Student: This site sets a greasy patch of leucine, valine, methionine and phenylalanine beside an aspartate and an arginine. How does a binder cover the nonpolar surface while accommodating those charges? The target is a CBS domain-containing protein from Paraburkholderia.

Target sequence: MVAVSEIMTRVPVKLAPADSMQRAAELMHALDVSAIPVCDSNVLVGMVTDRDVLFRGVSQGKNAHTVVSEVCTRNVKRCYEYDDVDTVRETMQAEQISRLPVVNRDQELVGIVSLGDLATWADKDTGDAPGPTSRQSVRVR

The starting design is a 74-residue minibinder: MSAYEKLKKWAEESEIGKKYEEKIKKLKTSEDILDFMEEAVEDGAGPHIARIAVAVPGFEEQVEEFKKEIKENE

Folding the sequences together gives this model.
């Protein structure tokens, strides 16, 4: 049994609810990601996406100073750092989720896991793969 | 700098933006620019488009006025 914490990307970039839409867009561009977690005192409370910025922000007449809490998606699906990798992989595949925030018992954001990272683990376990490879996990954006 | 000028610069300076260069050259109105931005987000260029959209002073007001005009004409 392998915990998600053994596979996840640690120290994820995050936003506070009062951070600006401009800050969110700058981070998305700098990191080349479509979504950034929103945390209130480290507790995961939402996710802001490039689609949120355009369709819920600018297209609705909101400006760059708008706080991300006004445009973010709440009720974000998540997993726990101690969850079993195989269980999480199956859930992500069934629900077609490519990236999932990882939290601790206090709902604080501790990492992000991608379906590509979990698929690389599964290939090594099948016994069909040629011996160990240098192929890196595929990040899904 | 205008939204058009920012998009044109993005197309000239980035690998991702370059694939849109011909479409960007044909944009003429704020409506054309918003439609392009929405298409490009759906196509996967969202992080770049979001940054450009928030960086244009007054663009959000132009979009809101345009939406009002559409409603009044319907």
């Amino acid at each position: 049994m392998v915990a998600v914490s053994e596979i996840m990307t640690r120290v994820p970039v995050k936003l506070a609810p009062a951070d600006s839409m401009q800050r969110a867009a700058e981070l998305m561009h700098a990191l080349d990601v479509s979504a950034i977690p929103v945390c209130d005192s480290n507790v995961l409370v939402g996710m802001v996406t490039d689609r949120d910025v355009l369709f819920r922000g600018v297209s609705q007449g909101k400006n760059a100073h708008t706080v991300v809490s006004e445009v973010c998606t709440r009720n974000v699906k998540r997993c726990y750092e101690y969850d079993d990798v195989d269980t999480v992989r199956e859930t992500m595949q069934a629900e077609q989720i490519s990236r999932l925030p990882v939290v601790n018992r206090d709902q604080e954001l501790v990492g992000i896991v991608s379906l590509g990272d979990l698929a690389t683990w599964a290939d090594k376990d099948t016994g069909d793969a040629p011996g160990p490879t240098s192929r890196q996990s595929v990040r899904v954006r | 700098m205008s939204a058009y000028e920012k998009l044109k610069k993005w197309a000239e300076e980035s690998e991702i933006g370059k694939k849109y260069e011909e479409k960007i050259k044909k944009l003429k109105t704020s409506e054309d620019i918003l439609d392009f931005m929405e298409e490009a987000v759906e196509d996967g260029a969202g992080p770049h488009i979001a940054r450009i959209a928030v960086a244009v002073p007054g663009f959000e007001e132009q979009v809101e006025e345009f939406k009002k005009e559409i409603k009044e004409n319907e």

Tutor: Binder helix 3 lies against the target's R51, L54 and F55. Helix 4 spans a surface from the target's M21 and H29 to D50 and V58, and helix 5 also reaches V58. All structures and outcomes here come from computation, with no experiment behind them. Each round modifies the best design so far.

Student: What does V41->D do in binder helix 3?

Tutor: It is expected to reduce affinity sharply. Valine rests against the target's R51, whereas the aspartate variant cannot be placed reliably. An acid beside arginine sounds attractive, but it probably sacrifices nonpolar packing and approaches the target's acidic D50.

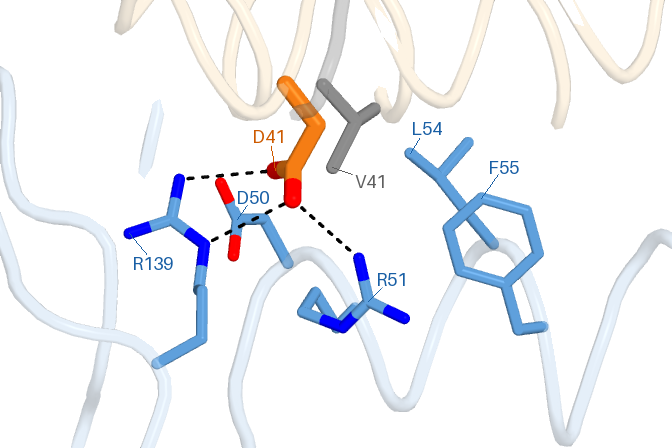
V41->D near target D50, R51, L54 and F55, with the old side chain gray, the new one orange and target residues blue. Only one of the repeated predictions is pictured each time, with dashes for its possible hydrogen bonds; the text counts only contacts that most of the models share.

Student: And E38->R, in the same helix?

Tutor: Predicted binding is essentially unchanged, so glutamate stays. Both side chains lie against the target's F55, which suggests that their aliphatic stems serve this contact whatever the charge at the tip.

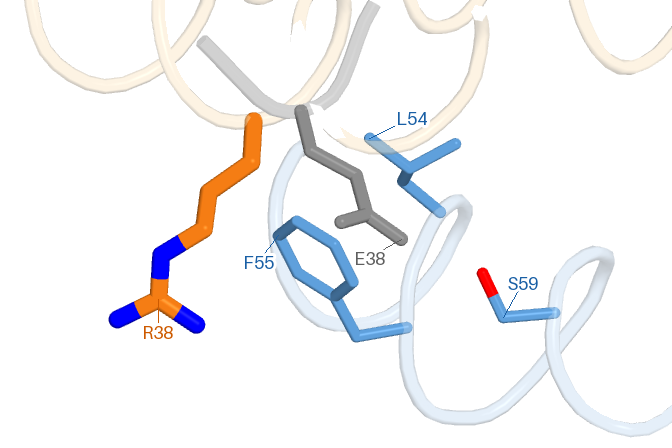
E38->R with target L54, F55 and S59.

Student: What about A50->Y in helix 4 with K67->M in helix 5?

Tutor: The pair scores far below the starting design, with no dependable binding arrangement. Binder A50 fits against the target's D50 and V53, while K67 has no consistent partner. Crowding by tyrosine is plausible, but this round cannot separate the mutations.

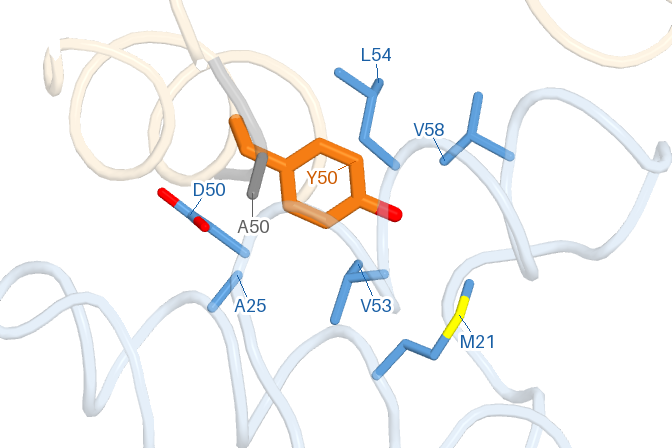
A50->Y with target A25, D50, V53 and L54.

Student: How does I49->H fare in helix 4?

Tutor: It brings a large predicted loss, and the complex becomes uncertain. Isoleucine only grazes the target's L54, so that contact explains little. A polar ring may disturb the binder's own packing.

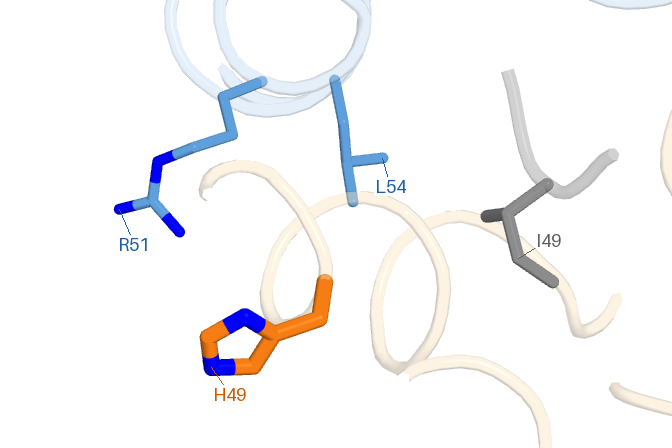
I49->H with target R51 and L54.

Student: And F59->Y in helix 5?

Tutor: Computed binding goes down. Tyrosine keeps phenylalanine's contact with the target's V58 and also reaches G61. The added hydroxyl may be costly to bury, so a wider reach need not help.

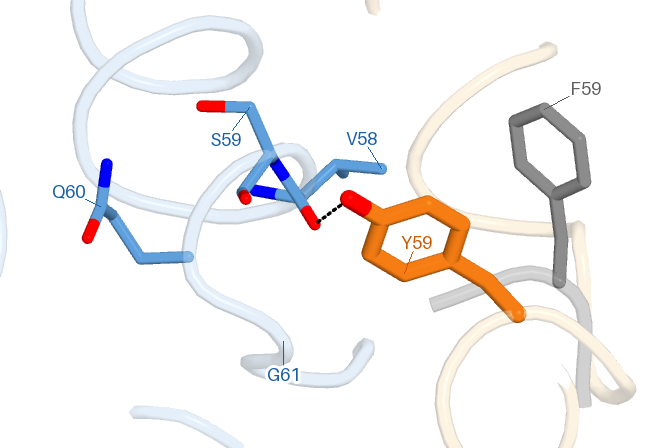
F59->Y with target V58, S59 and G61.

Student: What does G46->A do in helix 4?

Tutor: It is predicted to bind much worse, with no convincing placement on the target. Glycine just brushes the target's D50. There may be no room for a methyl group, or the backbone may need a shape that glycine adopts most easily.

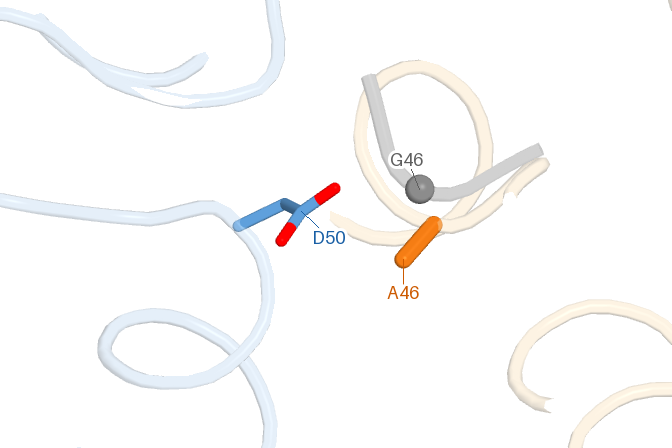
G46->A beside target D50.

Student: Suppose G46->A comes with F59->H?

Tutor: That scores far below the best design so far and leaves the docking unresolved. Histidine replaces a nonpolar ring that covers the target's V58, but G46->A alone already gives a large predicted loss, so histidine's own effect is unknown.

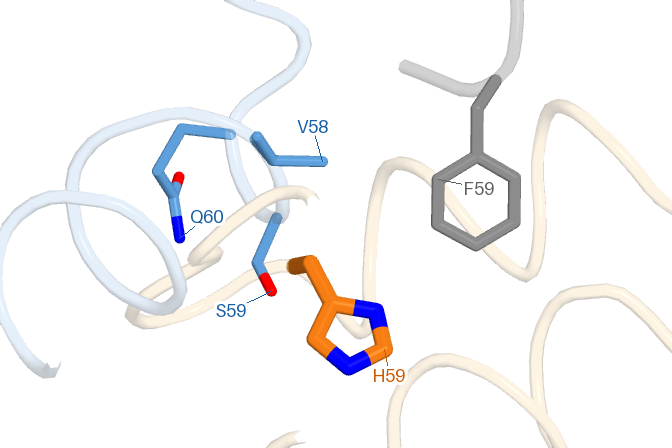
F59->H with target V58, S59 and Q60.

Student: What about I49->Y?

Tutor: This is expected to reduce affinity greatly. The light touch of isoleucine on the target's L54 gives way to a complex that cannot be modelled with confidence. Taken with histidine, it suggests that this position suits a branched aliphatic side chain better than a ring with a polar group.

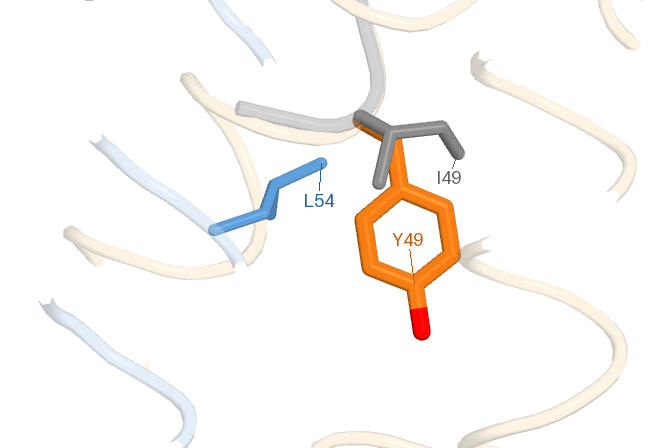
I49->Y beside target L54.

Student: And Q62->N in helix 5?

Tutor: It gives a predicted gain and is carried forward. Glutamine has no lasting target contact, while the shorter asparagine skims the target's G61. Elsewhere, binder M37 gains the target's F55, and binder E38 trades F55 for a salt bridge with the target's R51. Binder P47 exchanges the target's V33 for D50, which binder A50 leaves. The benefit may come from this resettling more than from asparagine's faint contact.

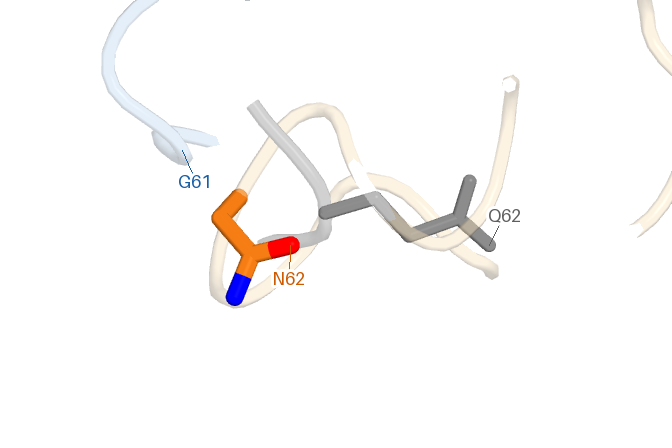
Q62->N beside target G61.

Student: What does L34->I do in helix 3?

Tutor: It scores level with the best design so far, so leucine remains. Leucine sits against the target's F55 and isoleucine scarcely reaches it. This contact seems to tolerate some loosening.

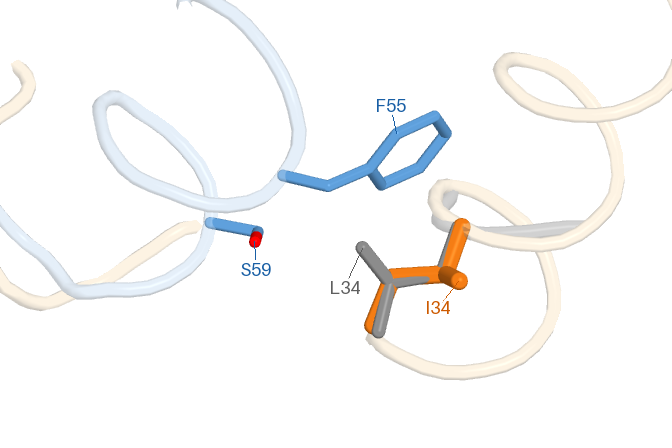
L34->I with target F55 and S59.

Student: How about A50->W?

Tutor: Computed binding goes down steeply, and no trustworthy arrangement emerges. Alanine now nestles against the target's V53 and L54, where an indole ring probably cannot fit. This time the mutation acts alone, so the effect belongs to position 50.

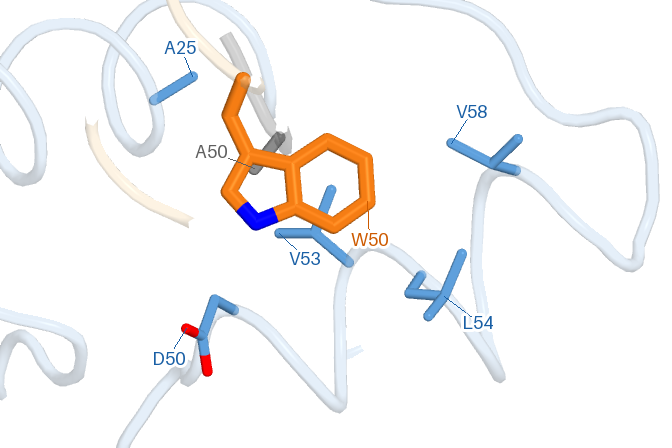
A50->W with target A25, V53, L54 and V58.

Student: And M37->F in helix 3?

Tutor: It is expected to enhance affinity and joins the best design so far. Like methionine, phenylalanine contacts the target's L54 and F55, but its flat, rigid ring may cover them more effectively. Binder V41 also picks up the target's D50, and binder F59 picks up S59.

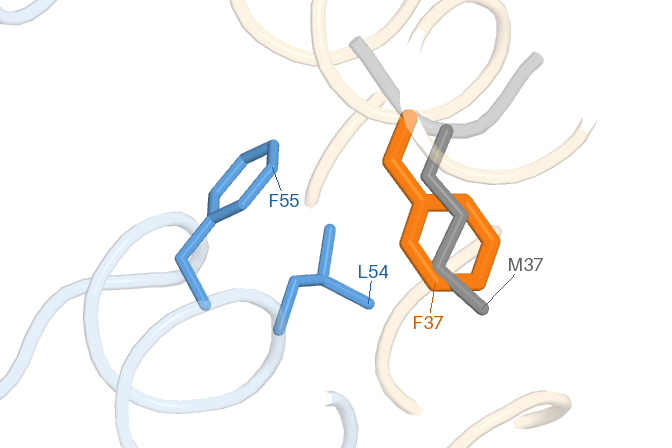
M37->F with target L54 and F55.

Student: What about K6->I in helix 1?

Tutor: It is predicted to bind worse. Neither residue makes a regular contact with the target, so the interface does not explain the result.

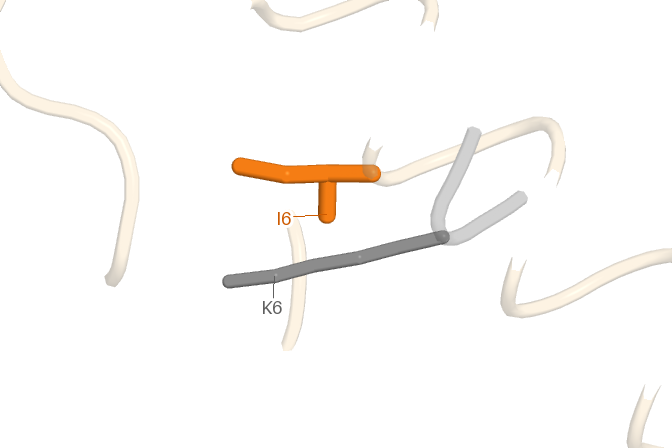
K6->I, with no target residue close enough to draw.

Student: What happens with F37->Y and E38->K together?

Tutor: They produce a large predicted loss. Tyrosine still meets the target's L54 and F55, but lysine lies on F55 in place of glutamate's salt bridge to the target's R51. The binder shifts, its V41 losing the target's D50 and its A50 losing L54. The hydroxyl, the charge reversal or both could be responsible. The earlier tolerance of arginine at 38 cautions against blaming charge alone, though that design had no salt bridge there to lose.

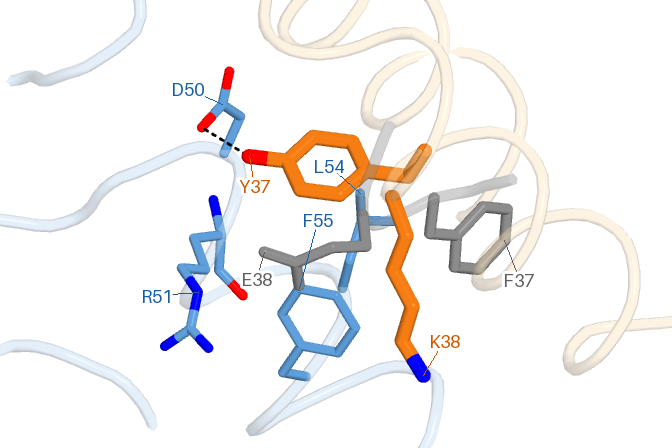
F37->Y and E38->K with target D50, R51, L54 and F55.

Student: And H48->K in helix 4?

Tutor: It scores below the best design so far. Both residues touch the target's H29, but a flexible, charged chain may match that ring less well than another histidine does. Binder F59 also loses the target's S59.

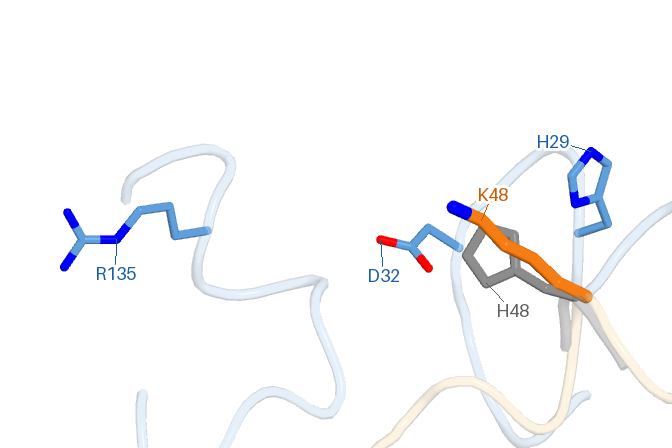
H48->K with target H29, D32 and R135.

Student: What about G44->N, in the loop before helix 4, with A50->R?

Tutor: The pair is predicted to bind far worse, and its position on the target is uncertain. Binder G44 has no stable partner, whereas arginine puts bulk and charge where alanine meets the target's V53 and L54. Crowding would fit the tryptophan result, but replacing a loop glycine could matter too.

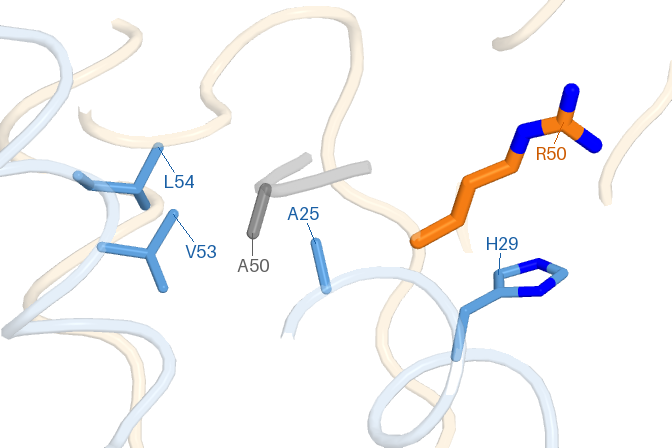
A50->R with target A25, H29, V53 and L54.

Student: And A50->V?

Tutor: Computed binding holds about steady, so alanine stays. Valine keeps the target's V53 and L54 and adds A25, M28 and D50. Binder E38 regains the target's F55, and binder P47 moves from the target's D50 to D32 and V33. However, binder H48 loses the target's H29, and binder A53 loses V58. A little extra bulk seems to fit, with gains and losses cancelling.

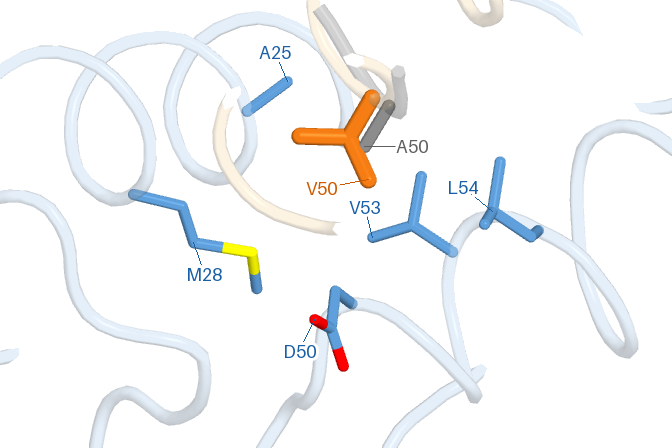
A50->V with target A25, M28, D50, V53 and L54.

Student: What do G58->N, in the loop before helix 5, and E60->M, within that helix, do together?

Tutor: They are predicted to bind better, and both are kept. Glycine's backbone hydrogen bond to the backbone of the target's V58 disappears, and asparagine finds no regular partner. Methionine reaches the target's S59, where glutamate has no steady contact, while binder F59 lets go of S59. Methionine's uncharged, adaptable chain may cover this edge well, but neither mutation can be credited separately.

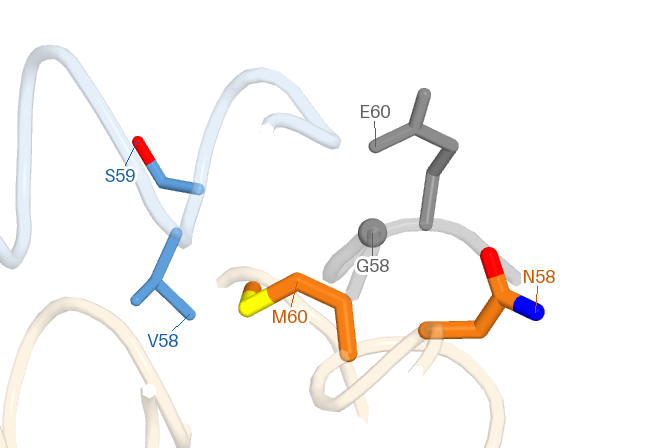
G58->N and E60->M with target V58 and S59.

Student: And A53->H in helix 4?

Tutor: Computed binding goes down a long way. Histidine touches the target's V58 just as alanine does, so the contacts alone do not explain it. A larger, polar ring probably sits badly against this nonpolar surface.

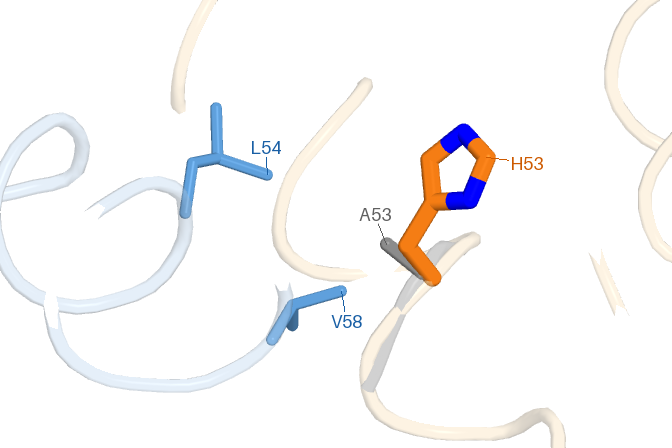
A53->H with target L54 and V58.

Student: Which design comes out best overall?

Tutor: The one carrying M37->F, G58->N, E60->M and Q62->N. It is predicted to bind far better than the start, and its interface is modelled with confidence.

Its sequence is: MSAYEKLKKWAEESEIGKKYEEKIKKLKTSEDILDFFEEAVEDGAGPHIARIAVAVPNFMENVEEFKKEIKENE

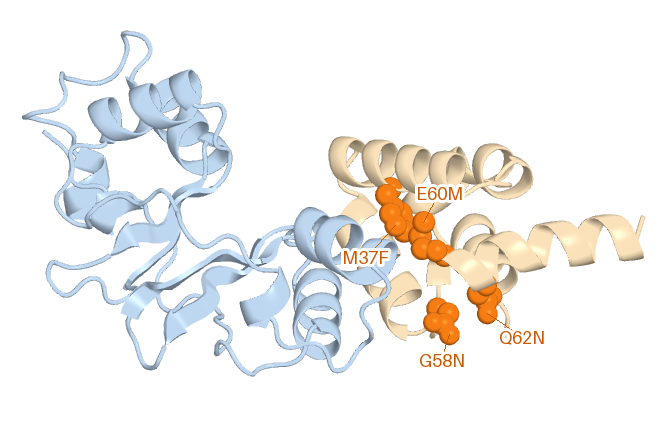
The final complex, with the target pale blue, the binder pale orange and side chains that differ from the start as orange spheres.

Student: So what does this target want from a binder?

Tutor: The predictions favor nonpolar cover for the target's L54, F55 and V58. On the binder, that means phenylalanine at 37 and 59, leucine or isoleucine at 34, and isoleucine at 49. They also favor compact residues at close quarters: valine at 41, glycine at 46, alanine or valine at 50, and alanine at 53. Binder P47 covers the target's M28 and D50, binder V54 covers M21 and A25, and binder R51 meets H29, though none of those three is varied.

Around that core, histidine is preferred to lysine at binder position 48, facing the target's H29, and binder E38 pairs with the target's R51. Asparagine at 62 is favored, as is the combination of asparagine at 58 and methionine at 60.

The predictions argue against an acid at binder position 41, even a methyl at 46, polar rings at 49 or 53, a bulky side chain at 50, and a hydroxyl on the ring at 59.